# Fitting a nanobody to an acidic patch on a Ruminococcus protein

How does a binder hold on to a surface where acidic side chains lie right beside greasy ones? Nonpolar groups gain from being covered, while carboxylates give up their water reluctantly unless they are offered a charge or a hydrogen bond in return. This is the problem posed by a largely helical site on the target, a nucleotidyltransferase domain protein from Ruminococcus. The binder is a nanobody (VHH) of 120 residues.

Target sequence: MVTLEEMLNDETIQDIIKYAKQYDLDKVVLFGSRAKGIARKFSDYDLLIYGDEPSMLDYYLFLTDEYLSPYSFDVVIDGHYSKELKEEVDNTGVVIYEKVR

Starting nanobody: QVQLQESGGGLVQPGGSLRLSCAASGSIFRRSAFGWYRQAPGKQREQVATILTEKYIEYADSVKGRFTISRDNAKNTVYLQMNSLKPEDTAVYYCNAKWRTSSGKTEESWGQGTQVTVSS

Backbone model:
Amino acid sequence: MVTLEEMLNDETIQDIIKYAKQYDLDKVVLFGSRAKGIARKFSDYDLLIYGDEPSMLDYYLFLTDEYLSPYSFDVVIDGHYSKELKEEVDNTGVVIYEKVR
Amino acid sequence: QVQLQESGGGLVQPGGSLRLSCAASGSIFRRSAFGWYRQAPGKQREQVATILTEKYIEYADSVKGRFTISRDNAKNTVYLQMNSLKPEDTAVYYCNAKWRTSSGKTEESWGQGTQVTVSS
Repeated sequence: MVTLEEMLNDETIQDIIKYAKQYDLDKVVLFGSRAKGIARKFSDYDLLIYGDEPSMLDYYLFLTDEYLSPYSFDVVIDGHYSKELKEEVDNTGVVIYEKVR
Repeated sequence: QVQLQESGGGLVQPGGSLRLSCAASGSIFRRSAFGWYRQAPGKQREQVATILTEKYIEYADSVKGRFTISRDNAKNTVYLQMNSLKPEDTAVYYCNAKWRTSSGKTEESWGQGTQVTVSS
């Protein structure tokens, strides 16, 4: 079983959080196999991101096009997901970053 | 900075179609969020459609199923395909772009607008 503390030791998750701060996102939720603790070694990082539209777009493009990683990222933008995905995120998602207001 | 120029407006019969184009200038087209807005006389400007990537698109309820927004990164152009036009679609249509500057501020640009008239 993977705890939040163990997730935060993951260097890729540390980078996800670092860049979420840099791009001034409001929140990042990890979901999918890594949030459920059933990920394989090279499973995707599934992320739901929150923020203003230009910031979310820049972060999305950075992670998908520019960030150097052996892993693939599935970055979902707030307001653009199915009810089924929203239910999965609500049930098993793990908030890994949230801006202090 | 992004400068925007709309085209493709005109007069059309109810049930007809038009395709609006928004030509963008500037180096940050790919990193810009785009939208189409419209304003009828005496009414507030309203959102019609927005696009972040081809994967992330949003429509106003009044146009869903009839209008399609798209972007062509090679041509630096955003489109609005308008089908099944109704008299209530009559308005000036504006293209909008928003982007994040290197200092982290959001900037915004508007086109001058193109008139769409749907006459009975």

All structures and effects on binding described here are computed predictions, not laboratory measurements. Residues are numbered sequentially along each chain, without an antibody numbering scheme.

At the start, all three binding loops reach the target. In CDR1, R30 and R31 form salt bridges with target D65 and D58. CDR2 lies against target E53, Y60, V76, I77 and H80, while in CDR3, R100 and T106 meet the region around target Y23, D52 and S55. Each variant is made from the best design so far and compared with it.

## CDR2 and the surface around target I77

Binder L52 rests against target E53 and I77. What consequence does L52F have for binding?

Predicted binding becomes much weaker, so leucine stays. The variant has no reliable placement on the target, leaving no new contacts to inspect. A rigid ring may fit poorly in a space that accepts a smaller, branched side chain.

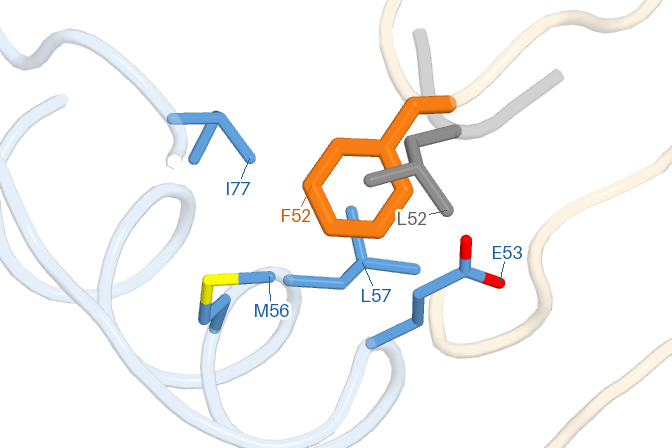
L52F beside target E53, M56, L57 and I77, with the old side chain in gray, the new one in orange and target residues in blue. Dashes in these pictures mark polar contacts in a single prediction; the text follows the consensus of the predictions, so the two can differ.

Binder Y56 touches target Y60, V76, I77 and H80 and hydrogen-bonds to the V75 backbone, while binder I57 only grazes H80. Does Y56G together with I57N improve binding, or is it a liability?

The pair is a predicted liability and is dropped. No dependable binding arrangement emerges. Losing the broad tyrosine ring is a plausible cause, although this variant cannot separate the two replacements.

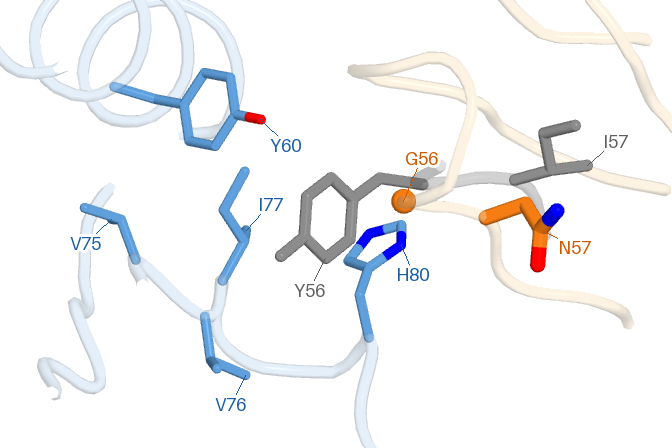
Y56G and I57N with target Y60, V75, V76, I77 and H80.

## The loops on either side of target P54

In CDR3, T106 hydrogen-bonds to target D52. After T106Y, does binding go down?

No, it is predicted to stay about level, and the replacement is not adopted. The tyrosine leans on target P54. Meanwhile binder R100 gains salt bridges with target D24 and D52, but loses its contact with Y23 and its hydrogen bond to the Q22 backbone. These gains and losses may roughly cancel.

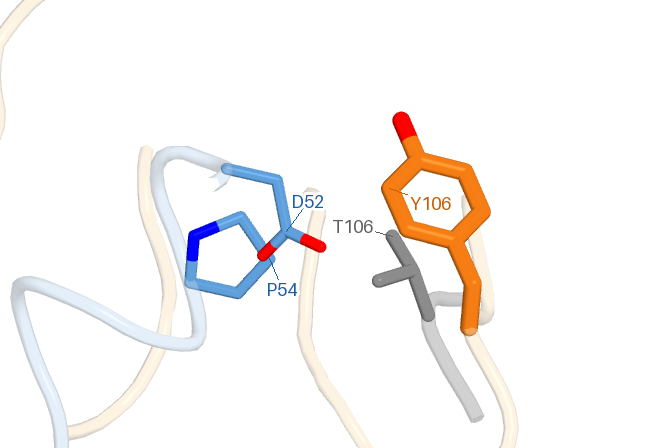
T106Y with target D52 and P54.

In CDR1, A33 scarcely reaches target L57. Is A33V one to keep or to toss?

Keep it: predicted binding improves, and this becomes the best design so far. Valine fits against target E53, P54 and L57. Its two extra methyl groups probably fill space that alanine leaves open, adding nonpolar contact with little flexibility to lose.

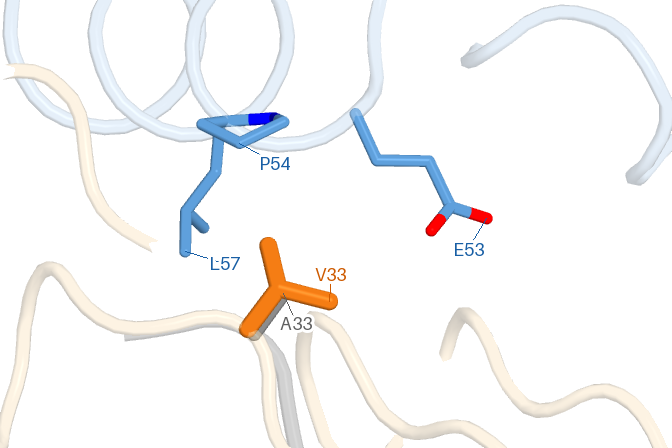
A33V with target E53, P54 and L57.

## CDR2 across target Y60, I77 and H80

Binder L52 still lies against target E53 and I77. What outcome should be expected from L52Y?

Complex formation is predicted to be disfavoured, and leucine remains. The tyrosine hydrogen-bonds to target E53 and touches E53, L57, I77 and H80. Binder K98 gains a salt bridge with E53, and target P54 now meets binder T106 instead of V33. The added contacts do not explain the decline, though the rearrangement suggests that making room for a ring disturbs the neighbouring fit.

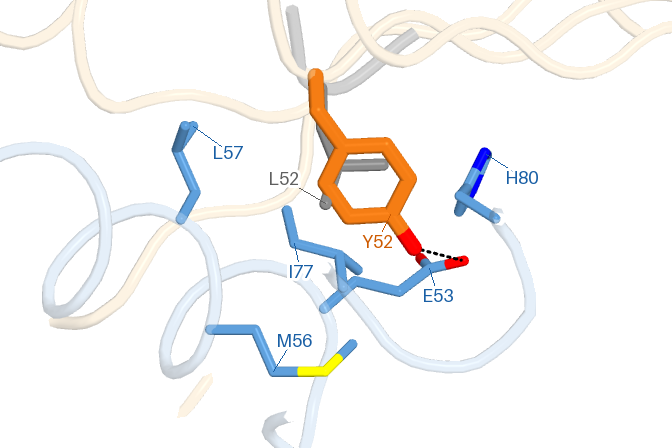
L52Y with target E53, M56, L57, I77 and H80.

What happens to binding when L52N puts an amide in place of that same leucine, next to target E53 and I77?

Binding becomes far weaker in the prediction, and the variant is discarded. It cannot be placed on the target with any certainty. Asparagine is close to leucine in size but polar, and may be costly to bury here. Together with the two aromatic replacements, this suggests that the position needs both moderate size and nonpolar character.

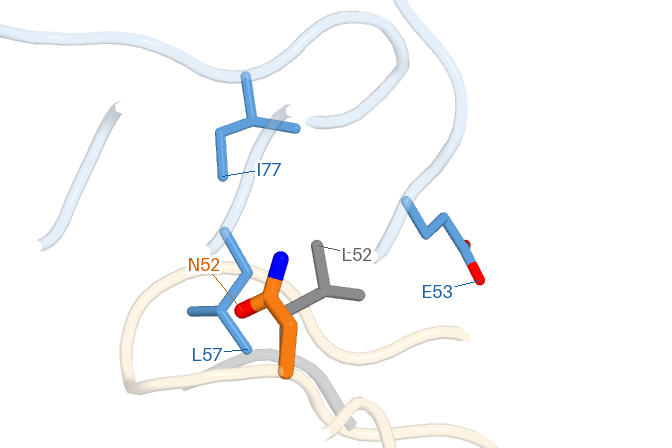
L52N laid onto the earlier design's pose, with target E53, L57 and I77.

In the best design so far, Y56 contacts target Y60, I77 and H80 and hydrogen-bonds to the V75 backbone. Is Y56L an improvement or a liability?

It is a liability for predicted binding and is not kept. Leucine still reaches target Y60 and I77, but the H80 contact and the hydrogen bond are gone. Being nonpolar is apparently not enough, perhaps because leucine cannot span the surface that a flat ring covers.

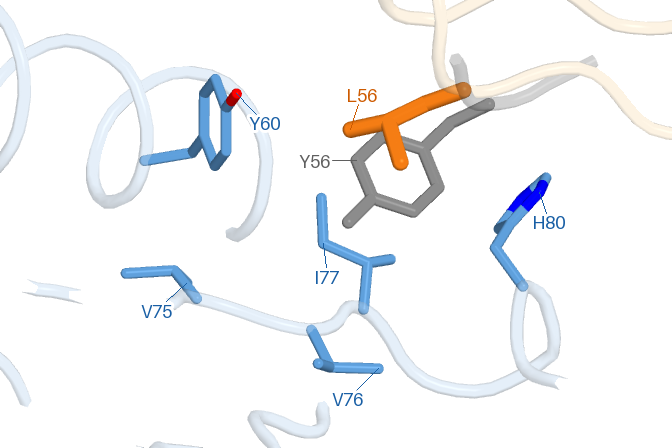
Y56L with target Y60, V75, V76, I77 and H80.

Binder I57 makes only glancing contact with target H80. Does binding fall after I57F?

No, computed binding holds roughly steady, and isoleucine is retained. The new residue hydrogen-bonds to target H80 through its backbone. Such a bond needs no particular side chain, which may be why the ring brings no clear benefit.

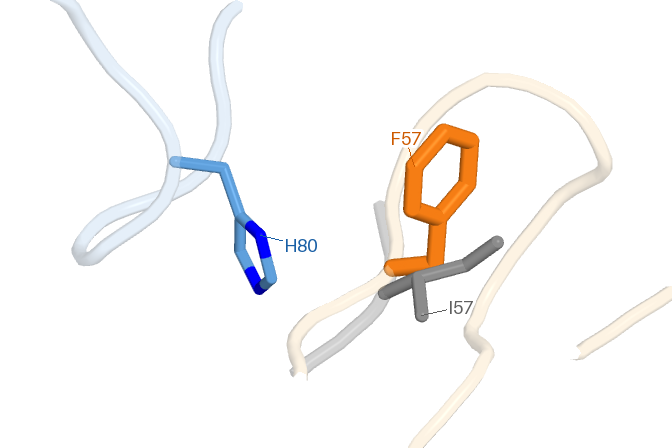
I57F with target H80.

Y56G, this time alone, removes the binder side chain that meets target Y60, I77, H80 and the V75 backbone. Keep or toss?

Toss it, since predicted binding worsens. Glycine manages only a faint contact with target H80. Removing this side chain is thus harmful without any change at binder position 57, probably because it uncovers the nonpolar patch and may also loosen the loop.

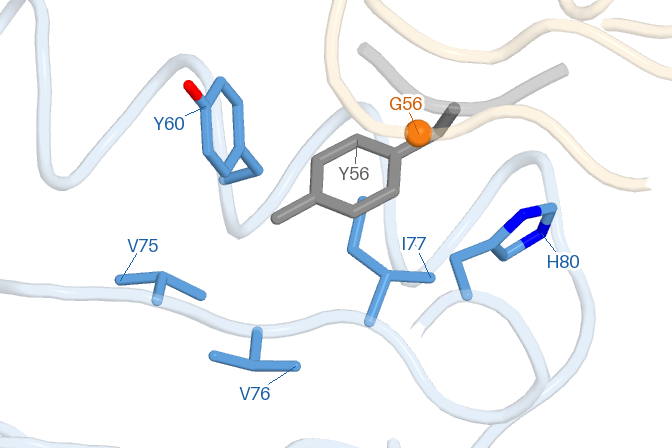
Y56G with target Y60, V75, V76, I77 and H80.

Binder T53 sits against target Y60. How is T53Y expected to affect complex formation?

Complex formation is predicted to be strongly disfavoured, so threonine stays. The tyrosine touches both Y60 and L61 of the target, and the contacts alone do not account for the loss. One possibility is that so large a residue keeps the rest of CDR2 from settling well.

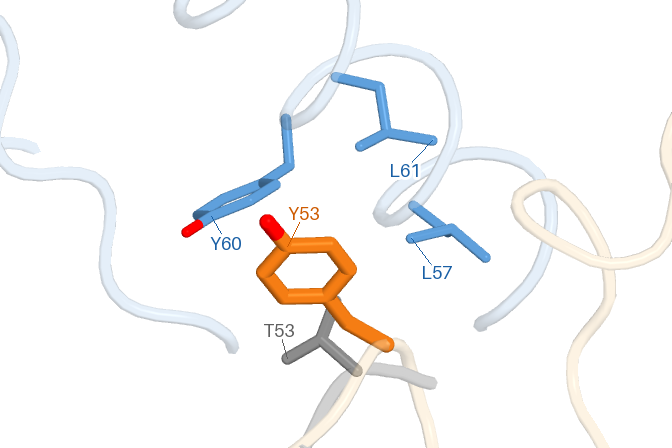
T53Y with target L57, Y60 and L61.

Y56F removes just the hydroxyl from the binder tyrosine that lies on target Y60, I77 and H80 and bonds to the V75 backbone. What does that do to binding?

Predicted binding becomes stronger, and F56 joins V33 in the best design so far. Phenylalanine gives up the hydrogen bond but covers target Y60, V76, I77 and H80. Since leucine and glycine both do worse than tyrosine, the ring seems to be the useful part. The hydroxyl's bond may not repay the cost of taking it out of water.

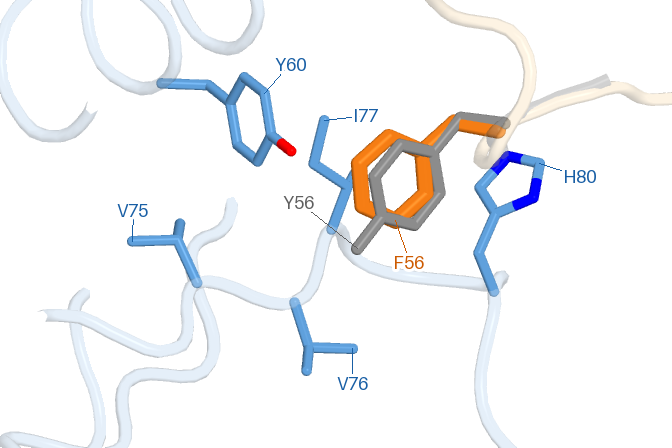
Y56F with target Y60, V75, V76, I77 and H80.

## The acidic residues and the helix from target E53 to D65

Binder R31 forms a salt bridge with target D58. Does R31K help binding or hurt it?

Neither: it is about neutral in the prediction, and arginine is retained. Lysine only brushes target L57, D58 and L61. The salt bridge itself therefore looks dispensable, perhaps because a positive charge near this acidic surface is useful even without close pairing.

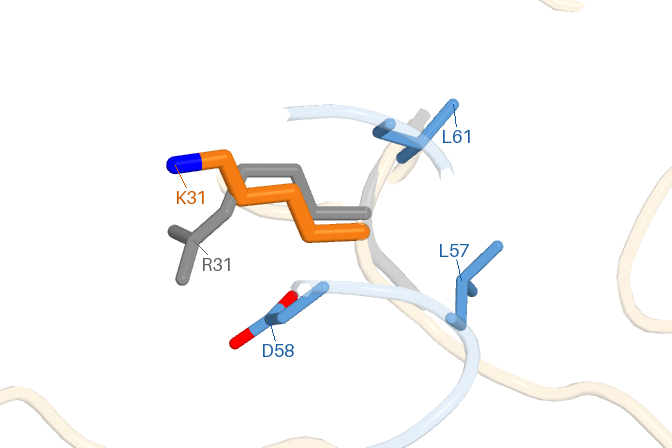
R31K with target L57, D58 and L61.

Binder E58 lies close to another negative charge, target E53, and binder T106 hydrogen-bonds to target D52. After E58T and T106R together, does binding go down?

No, it is predicted to go up, and both replacements enter the best design so far. T58 hydrogen-bonds to target H80, while R106 forms salt bridges with target D24 and D52 and a hydrogen bond with S55. Binder R100 loses its bond to the target Q22 backbone but gains contact with P54 and a salt bridge with D58.

Both replacements make the binder more positive, which should suit an acidic site. One removes a likely repulsion and the other adds attraction, but this variant cannot assign the credit to either.

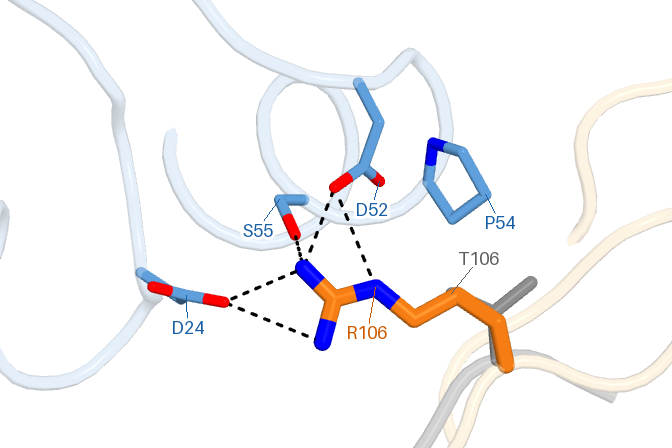
T106R with target D24, D52, P54 and S55.

Binder R106 now pairs with target D24 and D52 and bonds to S55. Should R106I be kept or tossed?

Either would do, as predicted binding is essentially unaffected, and the design carries on with arginine. Isoleucine rests on target P54, while binder R100 trades its salt bridge with target D58 for the earlier bond to the Q22 backbone. Salt bridges compete with water, so nonpolar contact may be worth about as much here. The result also hints that E58T matters in the preceding pair, although it is never tested alone.

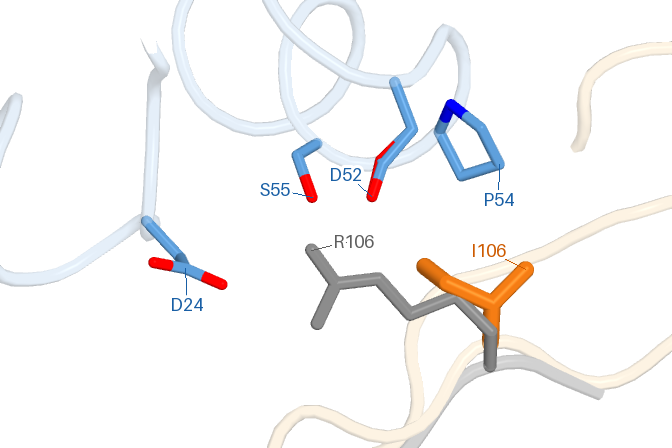
R106I with target D24, D52, P54 and S55.

Binder V33 nestles against target E53, P54 and L57. What is the prediction for V33T?

Complex formation is predicted to be disfavoured, and valine stays. Threonine keeps the contacts with target E53 and L57 but loses P54. It has nearly the shape of valine, with a hydroxyl in place of one methyl. As alanine also trails valine, the position seems to reward both filling the space and filling it with hydrocarbon.

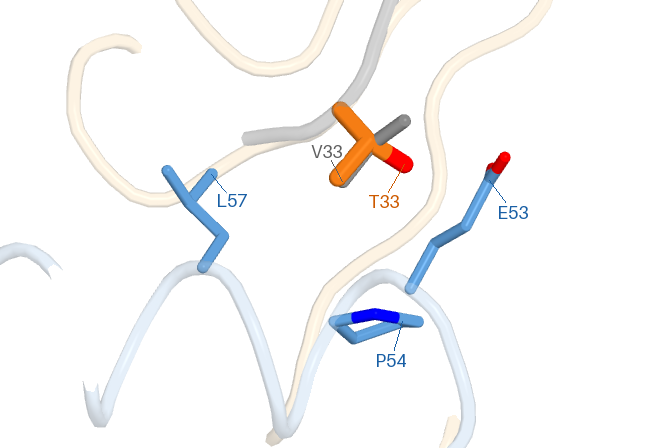
V33T with target E53, P54 and L57.

Binder R30 makes a salt bridge with target D65. What consequence does R30A have?

Modelled binding becomes much weaker, so arginine remains. No trustworthy arrangement of the complex is found. Alanine has neither the charge nor the reach to meet target D65, which suggests that this pairing anchors CDR1, though one replacement cannot tell charge from length.

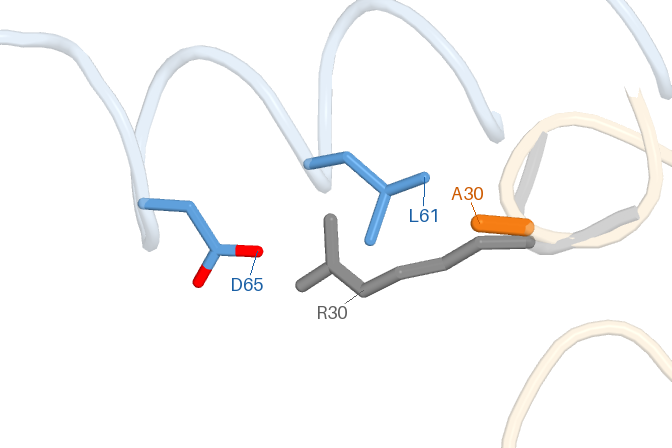
R30A laid onto the earlier design's pose, with target L61 and D65.

With T58 and R106 now in the binder, R31 still pairs with target D58. Is R31K a benefit or a liability in this setting?

It is neither, with predicted binding again about the same, and R31 stays. Lysine makes only light contact with target L57, D58, L61 and E66. The same result in two backgrounds supports the idea that either long, positive side chain will serve.

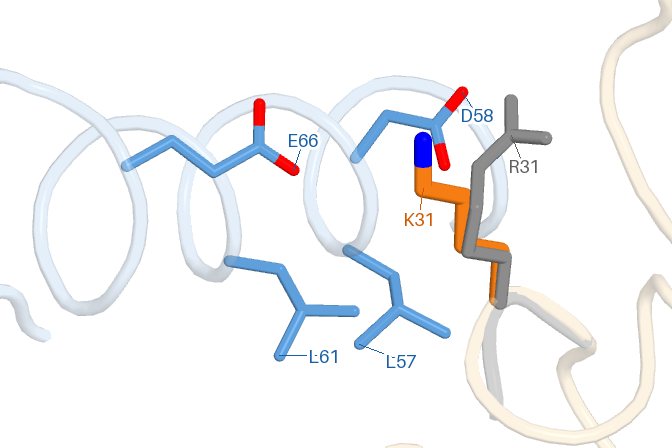
R31K with target L57, D58, L61 and E66.

Binder K55 just skims target Y60, whereas binder R100 lies along target Y23, P54 and S55 and forms a salt bridge with D58. Does binding drop after K55T and R100H together?

Yes, it is predicted to drop sharply, and neither replacement is kept. How this variant would sit on the target is uncertain. Histidine is shorter than arginine and mostly uncharged, so the loss of R100's contacts is a reasonable suspect. However, K55T also removes a positive charge, and the two effects cannot be separated.

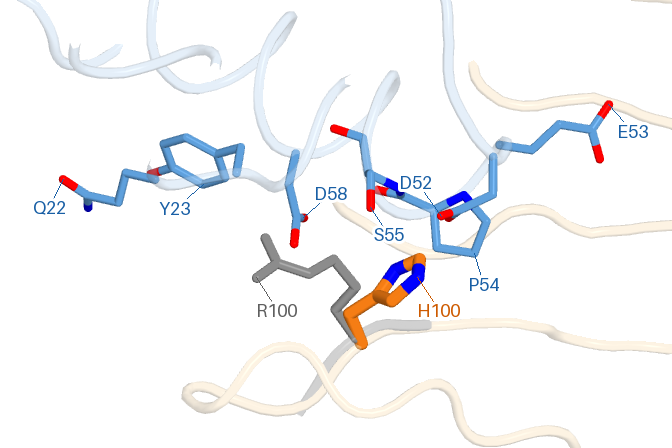
R100H laid onto the earlier design's pose, with target Q22, Y23, D52, E53, P54, S55 and D58.

R31F puts an aromatic ring where the binder's arginine pairs with target D58. As far as binding goes, keep or toss?

Toss it, because predicted binding worsens greatly. The variant finds no convincing position on the target. Given that lysine is tolerated even without the salt bridge, the likely trouble is the loss of positive charge, the bulk of a rigid ring, or both.

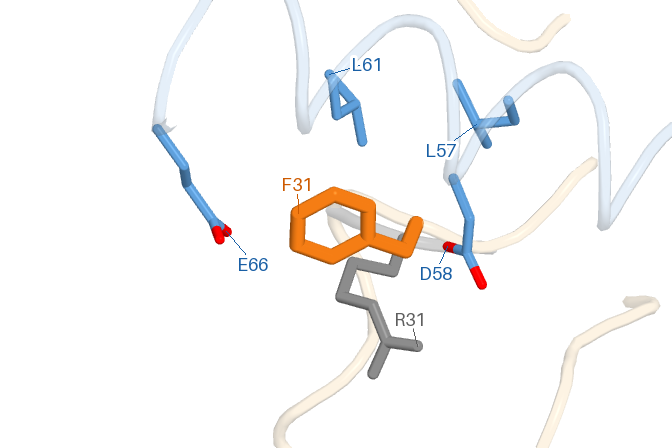
R31F laid onto the earlier design's pose, with target L57, D58, L61 and E66.

## The whole interface

The best design overall carries A33V, Y56F, E58T and T106R. It is predicted to bind far better than the starting nanobody, and its interface is modelled with confidence.

Final nanobody: QVQLQESGGGLVQPGGSLRLSCAASGSIFRRSVFGWYRQAPGKQREQVATILTEKFITYADSVKGRFTISRDNAKNTVYLQMNSLKPEDTAVYYCNAKWRTSSGKREESWGQGTQVTVSS

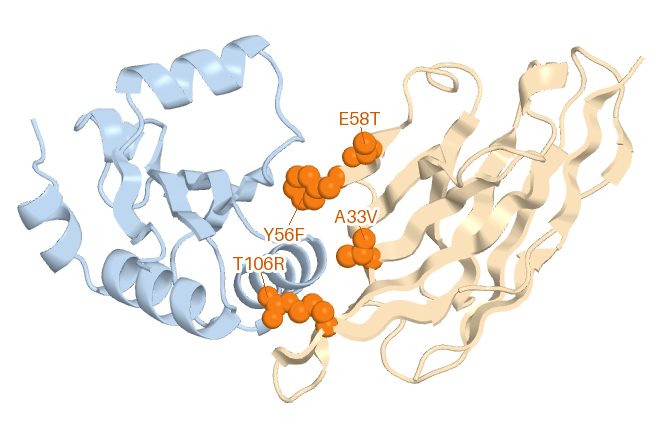
The whole final complex, with the target in pale blue, the binder in pale orange and the side chains that differ from the start as orange spheres.

What does this target want from a binder? The predictions favour closely fitted nonpolar side chains: valine at binder position 33 against target E53, P54 and L57, leucine at 52 against target E53, L57 and I77, and phenylalanine at 56 across target Y60, V76, I77 and H80. Beside them, at binder position 53, a compact threonine does much better than tyrosine.

Around these contacts, the predictions favour positive charge. That means binder R30 facing target D65, arginine or lysine at 31 near target D58, and probably R100, whose evidence is shared with K55. Threonine at binder position 58 with arginine at 106 is favoured over the starting pair, although isoleucine serves about as well at 106.

The changes to avoid, by the same predictions, are rings at binder positions 31, 52 and 53, polar substitutes at 33 and 52, loss of the ring at 56, and removal of positive charge from CDR1. An acidic residue facing target E53 is probably unhelpful too. Extra hydrogen bonds and salt bridges do not reliably improve predicted binding here, so each is best weighed against how well the side chain fits.